# Mutations in a minibinder against a DUF2190 family protein

The target was a DUF2190 family protein from Roseomonas.

Target sequence: MQNFVQVGEQLRFTAPRDLASGEGVIVGAYFLVSTTAVKSGQQGIGRRVGVVRQPKATGALTEMQKVYWDDTNKVVTGTATGNRLIGASTKAQASADATVEVCLSGQPV

Starting binder sequence: PDKEFLQDLLDNADEDSKDNLAALFVELAMNTGFELPVDVDTSYMSYMEAFDEYMAKLAGFSLDEIKSYARQLIDYL

Structure prediction before any mutation:
């Protein structure tokens, strides 16, 4: 089809701040995971979907539990209030676990 | 717009932005059919698996090599 542009599983984005490789970021309506380090104001490639490991807030998670991005602390949490739904945990996680594997929903947040 | 963004990143690239330039280069090459300068069989890879494999192969390239290939892609576009 002549109006196809790209697959869309990854997106070009303008970094709203300096980002490390693998860092999660809110860009407009999406949560993206930067594929490289990107300086504020530069274009990068961000992953919109897939299973990614991210820093986790304290709190146990069950398998396939909804998880949210806390944009203040830059961590994934099971607490919905004040945070943006980004997908689900693919594994149960203990309260003190430092990271979580998230299957990203890829939907506007 | 893609050509202009790649040109701008190319013009300002340094060692800190090398991987970002490579990522933009690979993304645009994969979407336009430009032949990437590494040998990867993508026959049974997803899009993101292919991207990751290309990035791994390019990790060993110098900044000057990445800039040279990005320049070739700009001319192709």
């Amino acid at each position: 089809m002549q109006n196809f542009v790209q697959v869309g599983e990854q997106l070009r984005f303008t970094a709203p701040r300096d980002l490390a490789s693998g860092e999660g970021v809110i860009v407009g309506a999406y949560f993206l995971v930067s594929t490289t380090a990107v300086k504020s104001g530069q274009q990068g490639i961000g992953r919109r979907v897939g299973v990614v490991r991210q820093p986790k807030a304290t709190g146990a998670l069950t398998e396939m539990q909804k998880v949210y991005w806390d944009d203040t602390n830059k961590v994934v949490t099971g607490t919905a209030t004040g945070n943006r739904l980004i997908g689900a945990s693919t594994k149960a996680q203990a309260s003190a676990d430092a990271t979580v594997e998230v299957c990203l929903s890829g939907q506007p947040v | 717009p893609d050509k202009e963004f790649l040109q701008d990143l190319l013009d300002n690239a340094d060692e800190d932005s090398k991987d970002n330039l490579a990522a933009l280069f690979v993304e645009l090459a994969m979407n336009t059919g430009f032949e990437l300068p590494v040998d990867v069989d993508t026959s049974y890879m997803s899009y993101m698996e292919a991207f990751d494999e290309y990035m791994a192969k390019l990790a060993g390239f110098s900044l000057d090599e990445i800039k040279s290939y990005a320049r070739q892609l700009i001319d192709y576009l």

None of these binders was made or assayed; all structures and binding effects are predictions.

## F51→V

Of the starting design and the F51→V variant, the better predicted binder was the starting design, by far. In binder helix 3, F51 had rested against target Q10, T35 and I45. Valine probably could not span that patch, and the variant had no reliable placement on the target.

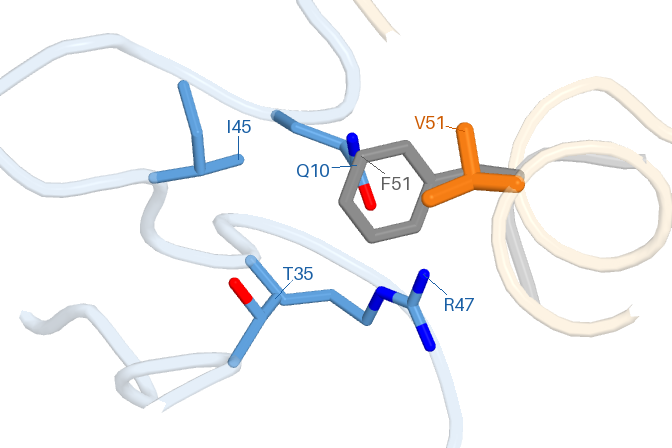
F51→V laid onto the earlier pose, with the old side chain gray, the new one orange, and target Q10, T35, I45 and R47 blue. Here and below, any dashes link polar atoms that lie close in one sampled model; the discussion ignores those that don't recur across predictions.

## N20→H

As a variant of the running best, N20→H was predicted to be about equally effective, and it was not kept. In helix 2, N20 had touched target V38 and hydrogen-bonded to the backbone of target Q43. Histidine did both, and it and binder F5 also reached target Q42. Loss of the salt bridge from binder D14 to target K39 may have offset those gains.

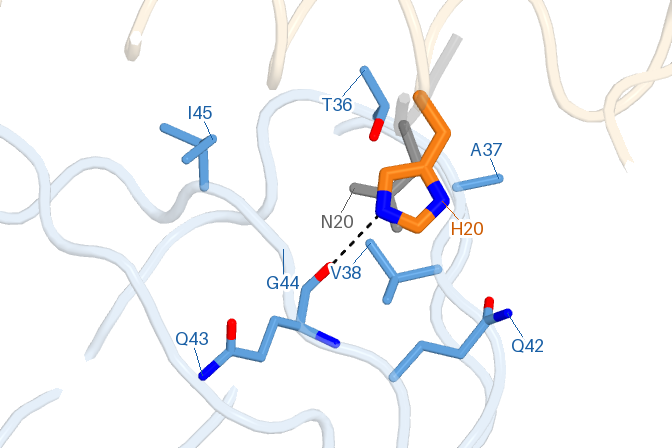
N20→H beside target V38, Q42 and Q43.

## F51→Y

Taken alone, F51→Y was expected to bind far less tightly than the running best. No dependable complex emerged, although tyrosine kept the ring that had met target Q10, T35 and I45. Its hydroxyl may have been too bulky or too costly to bury. Together with the valine result, this suggested a close fit around phenylalanine.

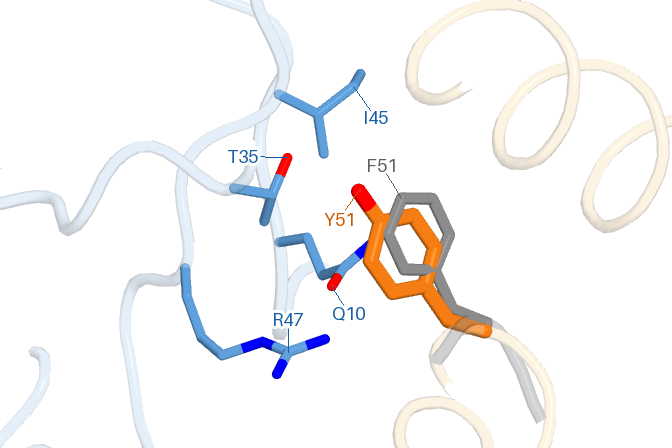
F51→Y laid onto the earlier pose, with target Q10, T35, I45 and R47.

## E27→Y and Y47→T

The binder with E27→Y and Y47→T was predicted to bind far less avidly than the running best. E27 in helix 2 had hydrogen-bonded to target Q10 and leaned on target I45, while Y47 in helix 3 had covered target V7 and Q10. The variant could not be placed with confidence, and the loss could not be assigned to either mutation alone.

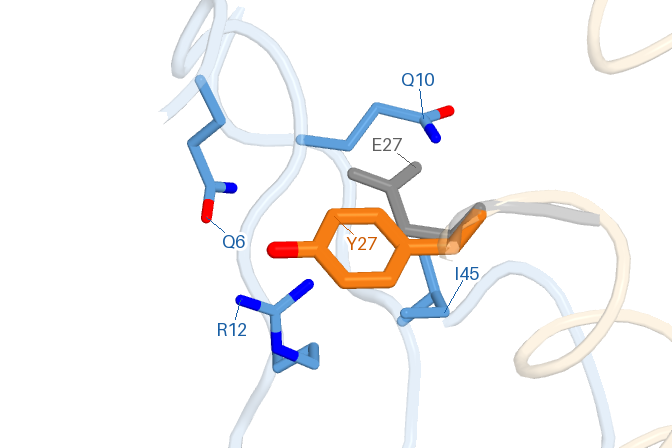
E27→Y laid onto the earlier pose, with target Q6, Q10, R12 and I45.

## E27→P

According to the prediction, E27→P made the binder much worse at holding the target, and its pose became uncertain. Proline could not supply glutamate's hydrogen bond to target Q10. Lacking a backbone amide hydrogen, it probably also disturbed helix 2.

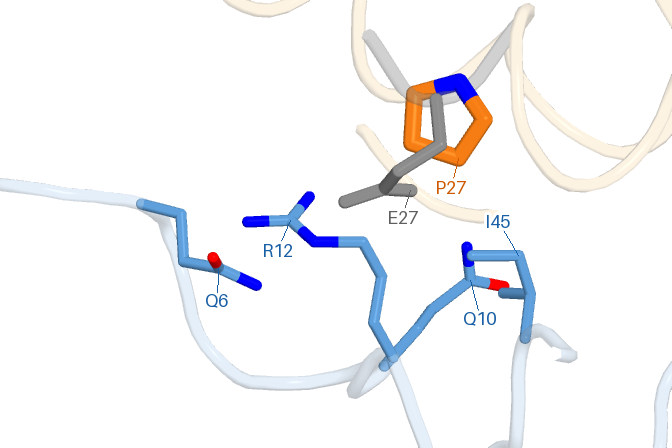
E27→P on the earlier pose, near target Q10, R12 and I45.

## A23→P

The modelled complex with A23→P was far weaker than that of the running best, with no well-defined arrangement. A23 had set its methyl group against target I45. Alanine favors a helix, and proline here likely bent the stretch of helix 2 that faced the target.

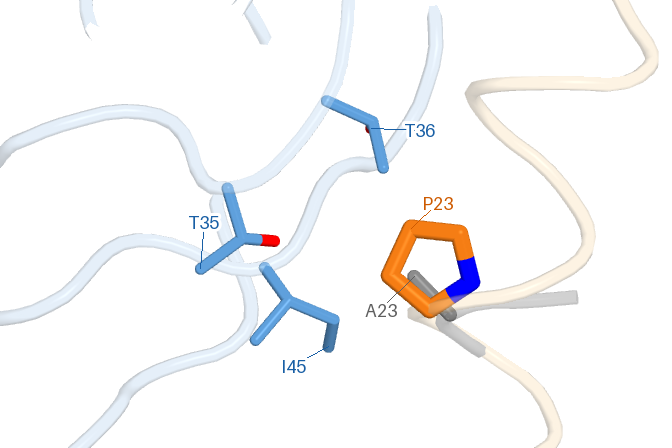
A23→P laid onto the earlier pose, with target T35, T36 and I45.

## D19→Y

Between the running best and the D19→Y variant, the prediction strongly favored the running best. D19 in helix 2 had lain against T36 in a target loop. A large ring may not have fitted there, but the variant gave no trustworthy structure in which to check.

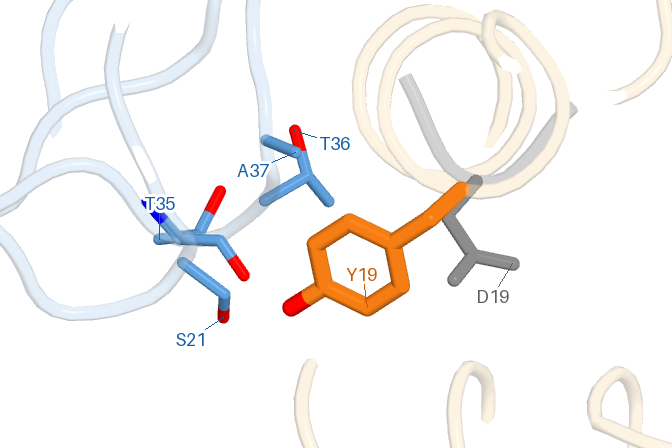
D19→Y on the earlier pose, near target T35, T36 and A37.

## S17→G

S17→G was a stronger predicted binder and became the running best. Neither serine nor glycine in this binder loop made a lasting contact with the target, but binder L9 now touched target Q42. Glycine allows backbone angles that other residues disfavor, so it may have eased the turn between helices 1 and 2.

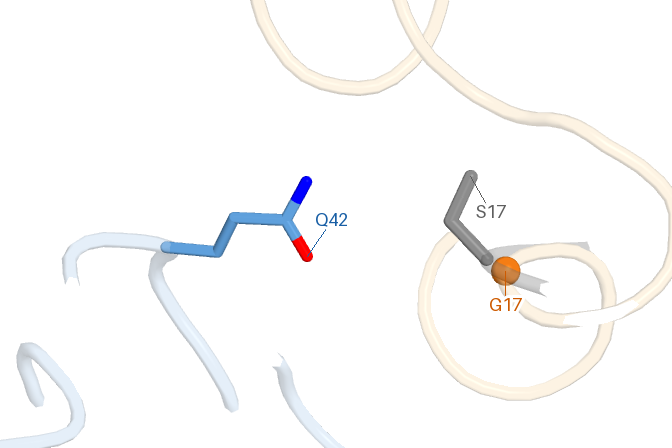
S17→G with target Q42.

## L9→V and L24→A

Taken together, L9→V and L24→A were expected to give much tighter binding than the running best, and both were carried forward. Position 9 in helix 1 shifted its contact from target Q42 to Q43. In helix 2, L24 had pressed on target R12, whereas alanine only grazed target I45.

The new contacts lay along helix 1, where F5 gained target R12 and I45, and D8 hydrogen-bonded to target Q43. Binder N20, L28 and Y47 lost their packing against target V38, R12 and Q10, respectively. Trimming the leucines plausibly let helix 1 settle closer to the target's strands, though neither mutation was tried alone.

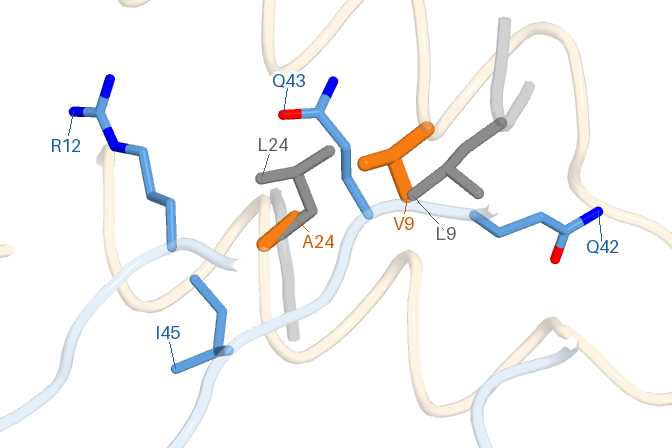
L9→V and L24→A with target R12, Q42, Q43 and I45.

## F5→Q

The binder with F5→Q was expected to bind far less avidly than the running best. The F5 ring had by now spread across target R12, Q43 and I45. Flexible, polar glutamine was probably a poor substitute for that broad nonpolar face, and no convincing pose remained.

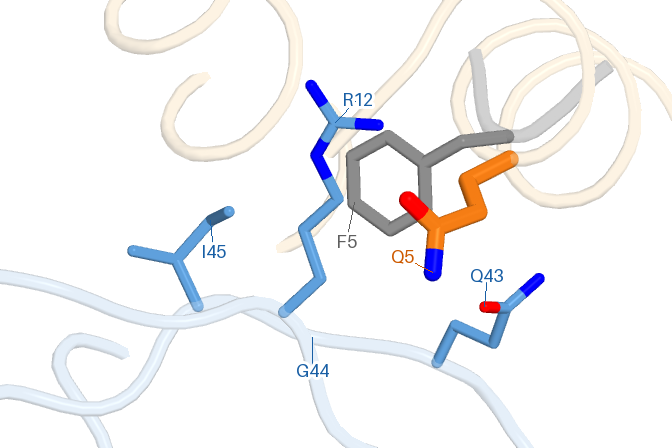
F5→Q laid onto the earlier pose, with target R12, Q43 and I45.

## N12→I

By the prediction, N12→I left the binder far worse at holding the target, without a reliable placement. N12 in helix 1 had only brushed target Q42, so the contacts did not explain so large a loss. A β-branched residue may have suited the backbone near the end of this helix poorly.

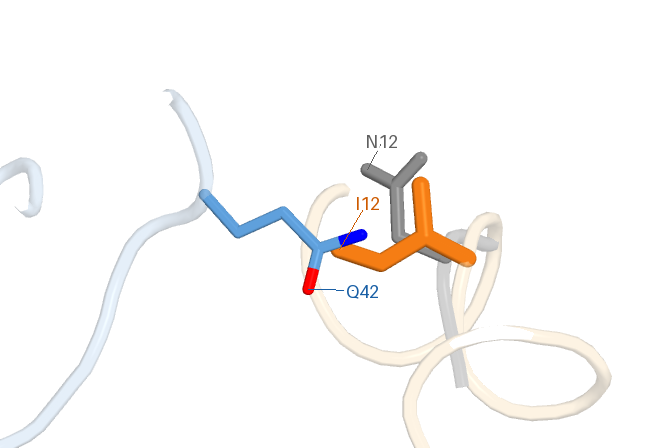
N12→I on the earlier pose, beside target Q42.

## F5→V and D52→M

The complex with F5→V and D52→M was computed to be far weaker than that of the running best, and its geometry was uncertain. Valine removed the ring lying on target R12, Q43 and I45, and methionine removed the helix 3 charge paired with target R47. Either could have been costly, and their effects were not separated.

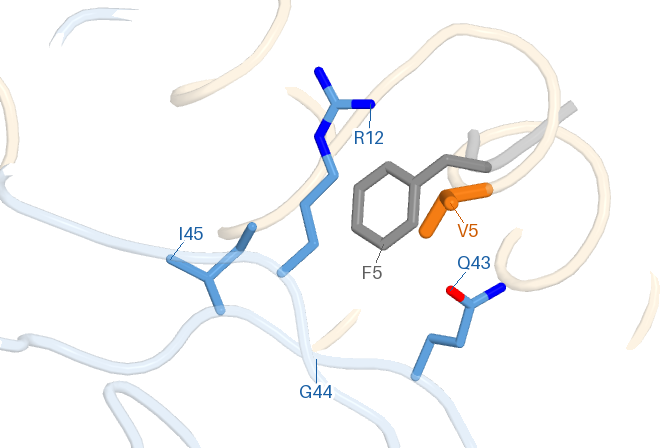
F5→V laid onto the earlier pose, with target R12, Q43 and I45.

## L28→V

Of the running best and the L28→V variant, the better predicted binder was the variant, which was carried forward. Both side chains at this helix 2 position merely skimmed target R12, and the differences lay around them. Binder E27 formed a salt bridge with target R12, binder N31 hydrogen-bonded to the backbone of target V5, and binder Y47 regained target Q10.

In exchange, E27 gave up its hydrogen bond to target Q10, and binder V9 and A23 lost their contacts with target Q43 and I45, respectively. The shorter valine may have left room for the arginine to pair with E27.

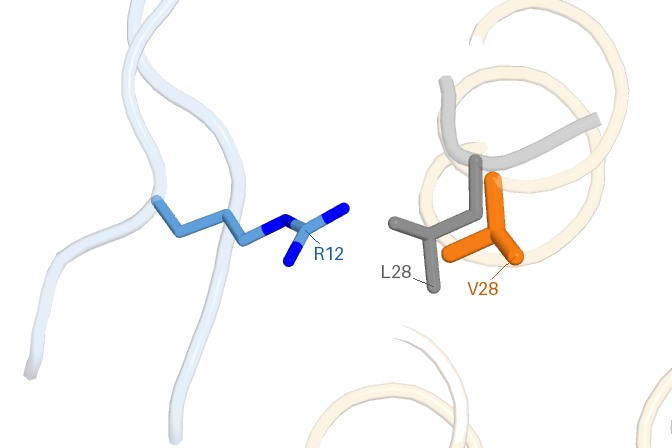
L28→V beside target R12.

## V28→W

As a variant of the new running best, V28→W was a weaker predicted binder. Tryptophan reached target V5 and Q6, and binder P1, F5 and V9 also gained contacts. However, the E27 salt bridge, N31 hydrogen bond and Y47 contact that had arrived with valine all disappeared. The added packing apparently did not make up for them.

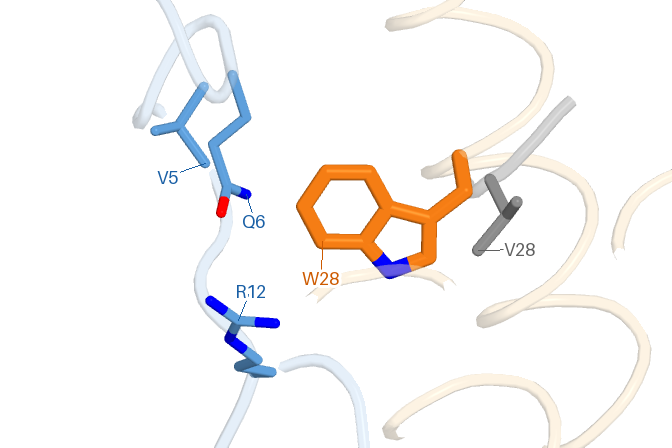
V28→W with target V5, Q6 and R12.

## E27→R

On its own, E27→R was expected to bind far less tightly than the running best. Arginine kept the contact with target I45 and hydrogen-bonded to target Q6 and Q10, but it put a positive charge beside target R12, where glutamate had made a salt bridge. Binder N31 also let go of target V5 and Q6. Repulsion and lost contacts probably outweighed the new hydrogen bonds.

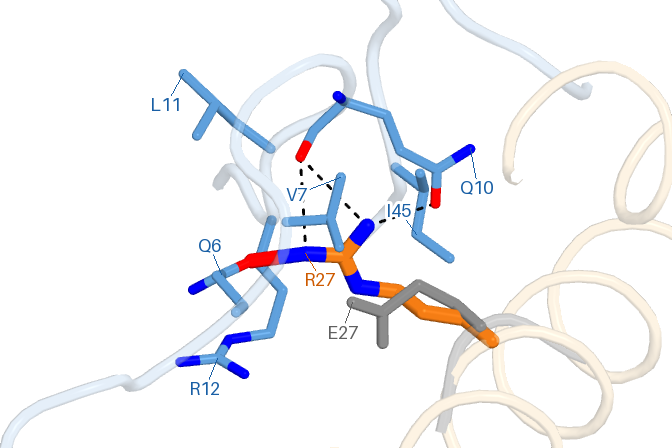
E27→R among target Q6, Q10, R12 and I45.

## V28→R

The binder with V28→R was predicted to bind much less avidly than the running best. In place of valine's light touch, it too brought a like charge close to target R12, the likely cause of the loss. Binder N31 moved its hydrogen bond from the backbone of target V5 to that of V7, and binder Y47 came away from target E9 and Q10.

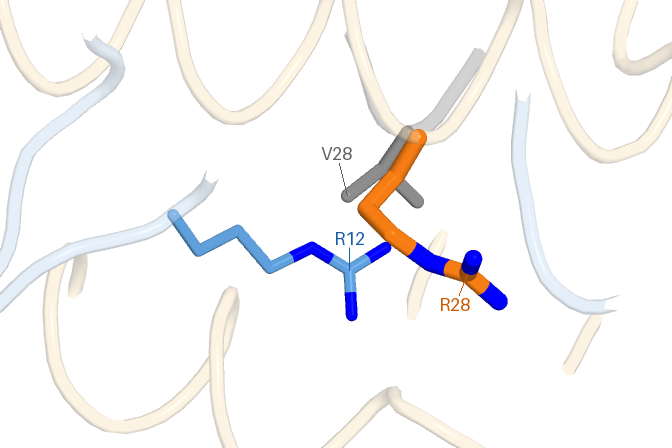
V28→R beside target R12.

## Y47→S and M48→Y

According to the prediction, Y47→S with M48→Y made the binder far worse at holding the target. Y47 had covered target V7, E9 and Q10, whereas serine offered only a hydrogen bond to E9. Tyrosine at binder position 48 kept methionine's contacts with target E9 and R47 but missed V49. Helix 3 thus lost nonpolar packing, for which a new hydrogen bond from binder E27 to target Q6 seemed poor compensation. Each mutation's share remained unknown.

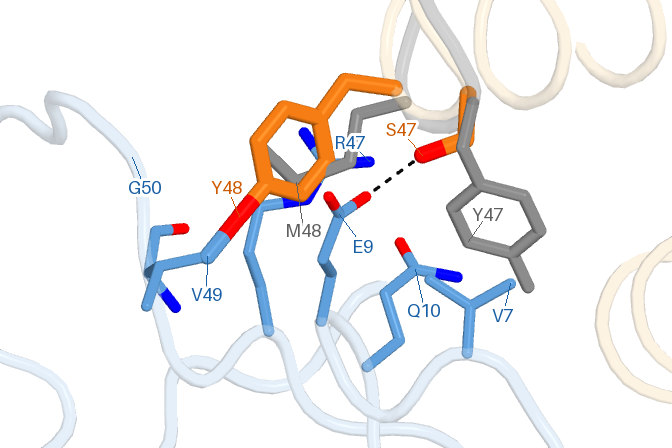
Y47→S and M48→Y with target V7, E9, Q10, R47 and V49.

## N20→H in the updated background

The modelled complex with N20→H was this time weaker than that of the running best. N20 now hydrogen-bonded to target T36 as well as to the backbone of target Q43. Histidine kept the backbone bond and touched target V38 and Q42, but gave up T36. Binder D8 also lost target Q43, and binder N31 lost target V5 and Q6. The once neutral mutation apparently had more to disrupt in this interface.

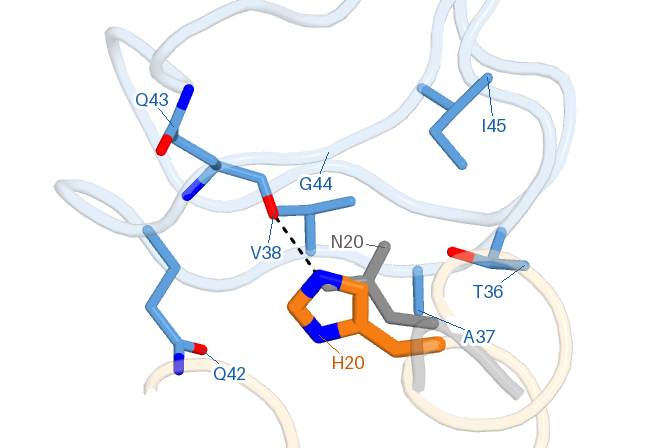
N20→H with target T36, V38, Q42 and Q43.

## F25→L and E49→D

Between the running best and the variant with F25→L and E49→D, the better predicted binder was the running best. Neither position 25 in helix 2 nor position 49 in helix 3 consistently touched the target, before or after, so the contacts offered no explanation. Altered internal packing or aspartate's lower helix propensity might have been responsible.

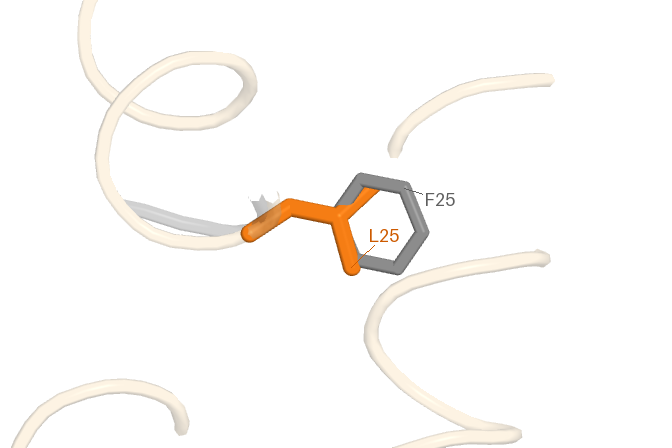
F25→L, with no target residue near enough to be drawn.

## The resulting design

The best design overall carried L9→V, S17→G, L24→A and L28→V. It was predicted to bind far better than the start, with a confidently modelled interface.

Final binder sequence: PDKEFLQDVLDNADEDGKDNLAAAFVEVAMNTGFELPVDVDTSYMSYMEAFDEYMAKLAGFSLDEIKSYARQLIDYL

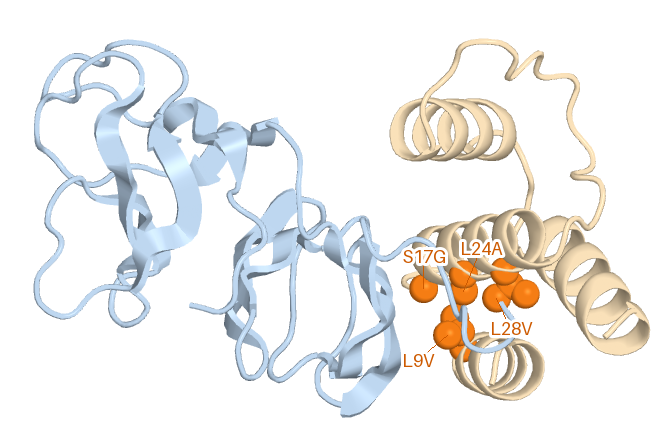
The whole final complex, with the target pale blue, the binder pale orange and the side chains that differ from the start as orange spheres.

## What this target wanted from a binder

The predictions favored phenylalanine at binder position 5, across target R12, Q43 and I45, and at position 51, against target Q10 and T35, where even tyrosine fared badly. Binder Y47 and M48 extended the packing toward target V7 and V49, although they were changed only in double mutants.

Among the polar positions, the favored choices were glutamate at binder position 27, facing target R12, and asparagine at 20, linking target T36 to the backbone of Q43. Binder D8 and N31 added hydrogen bonds, and binder D2, D14 and D52 paired with target R12, K39 and R47, respectively, but none of these was mutated alone.

The predicted gains came from smaller residues around the main contacts: glycine at binder position 17, valine at 28, and valine at 9 together with alanine at 24. The predictions argued against positive charge near target R12, proline in helix 2, bulky rings at binder positions 19 and 28, and isoleucine in place of binder N12.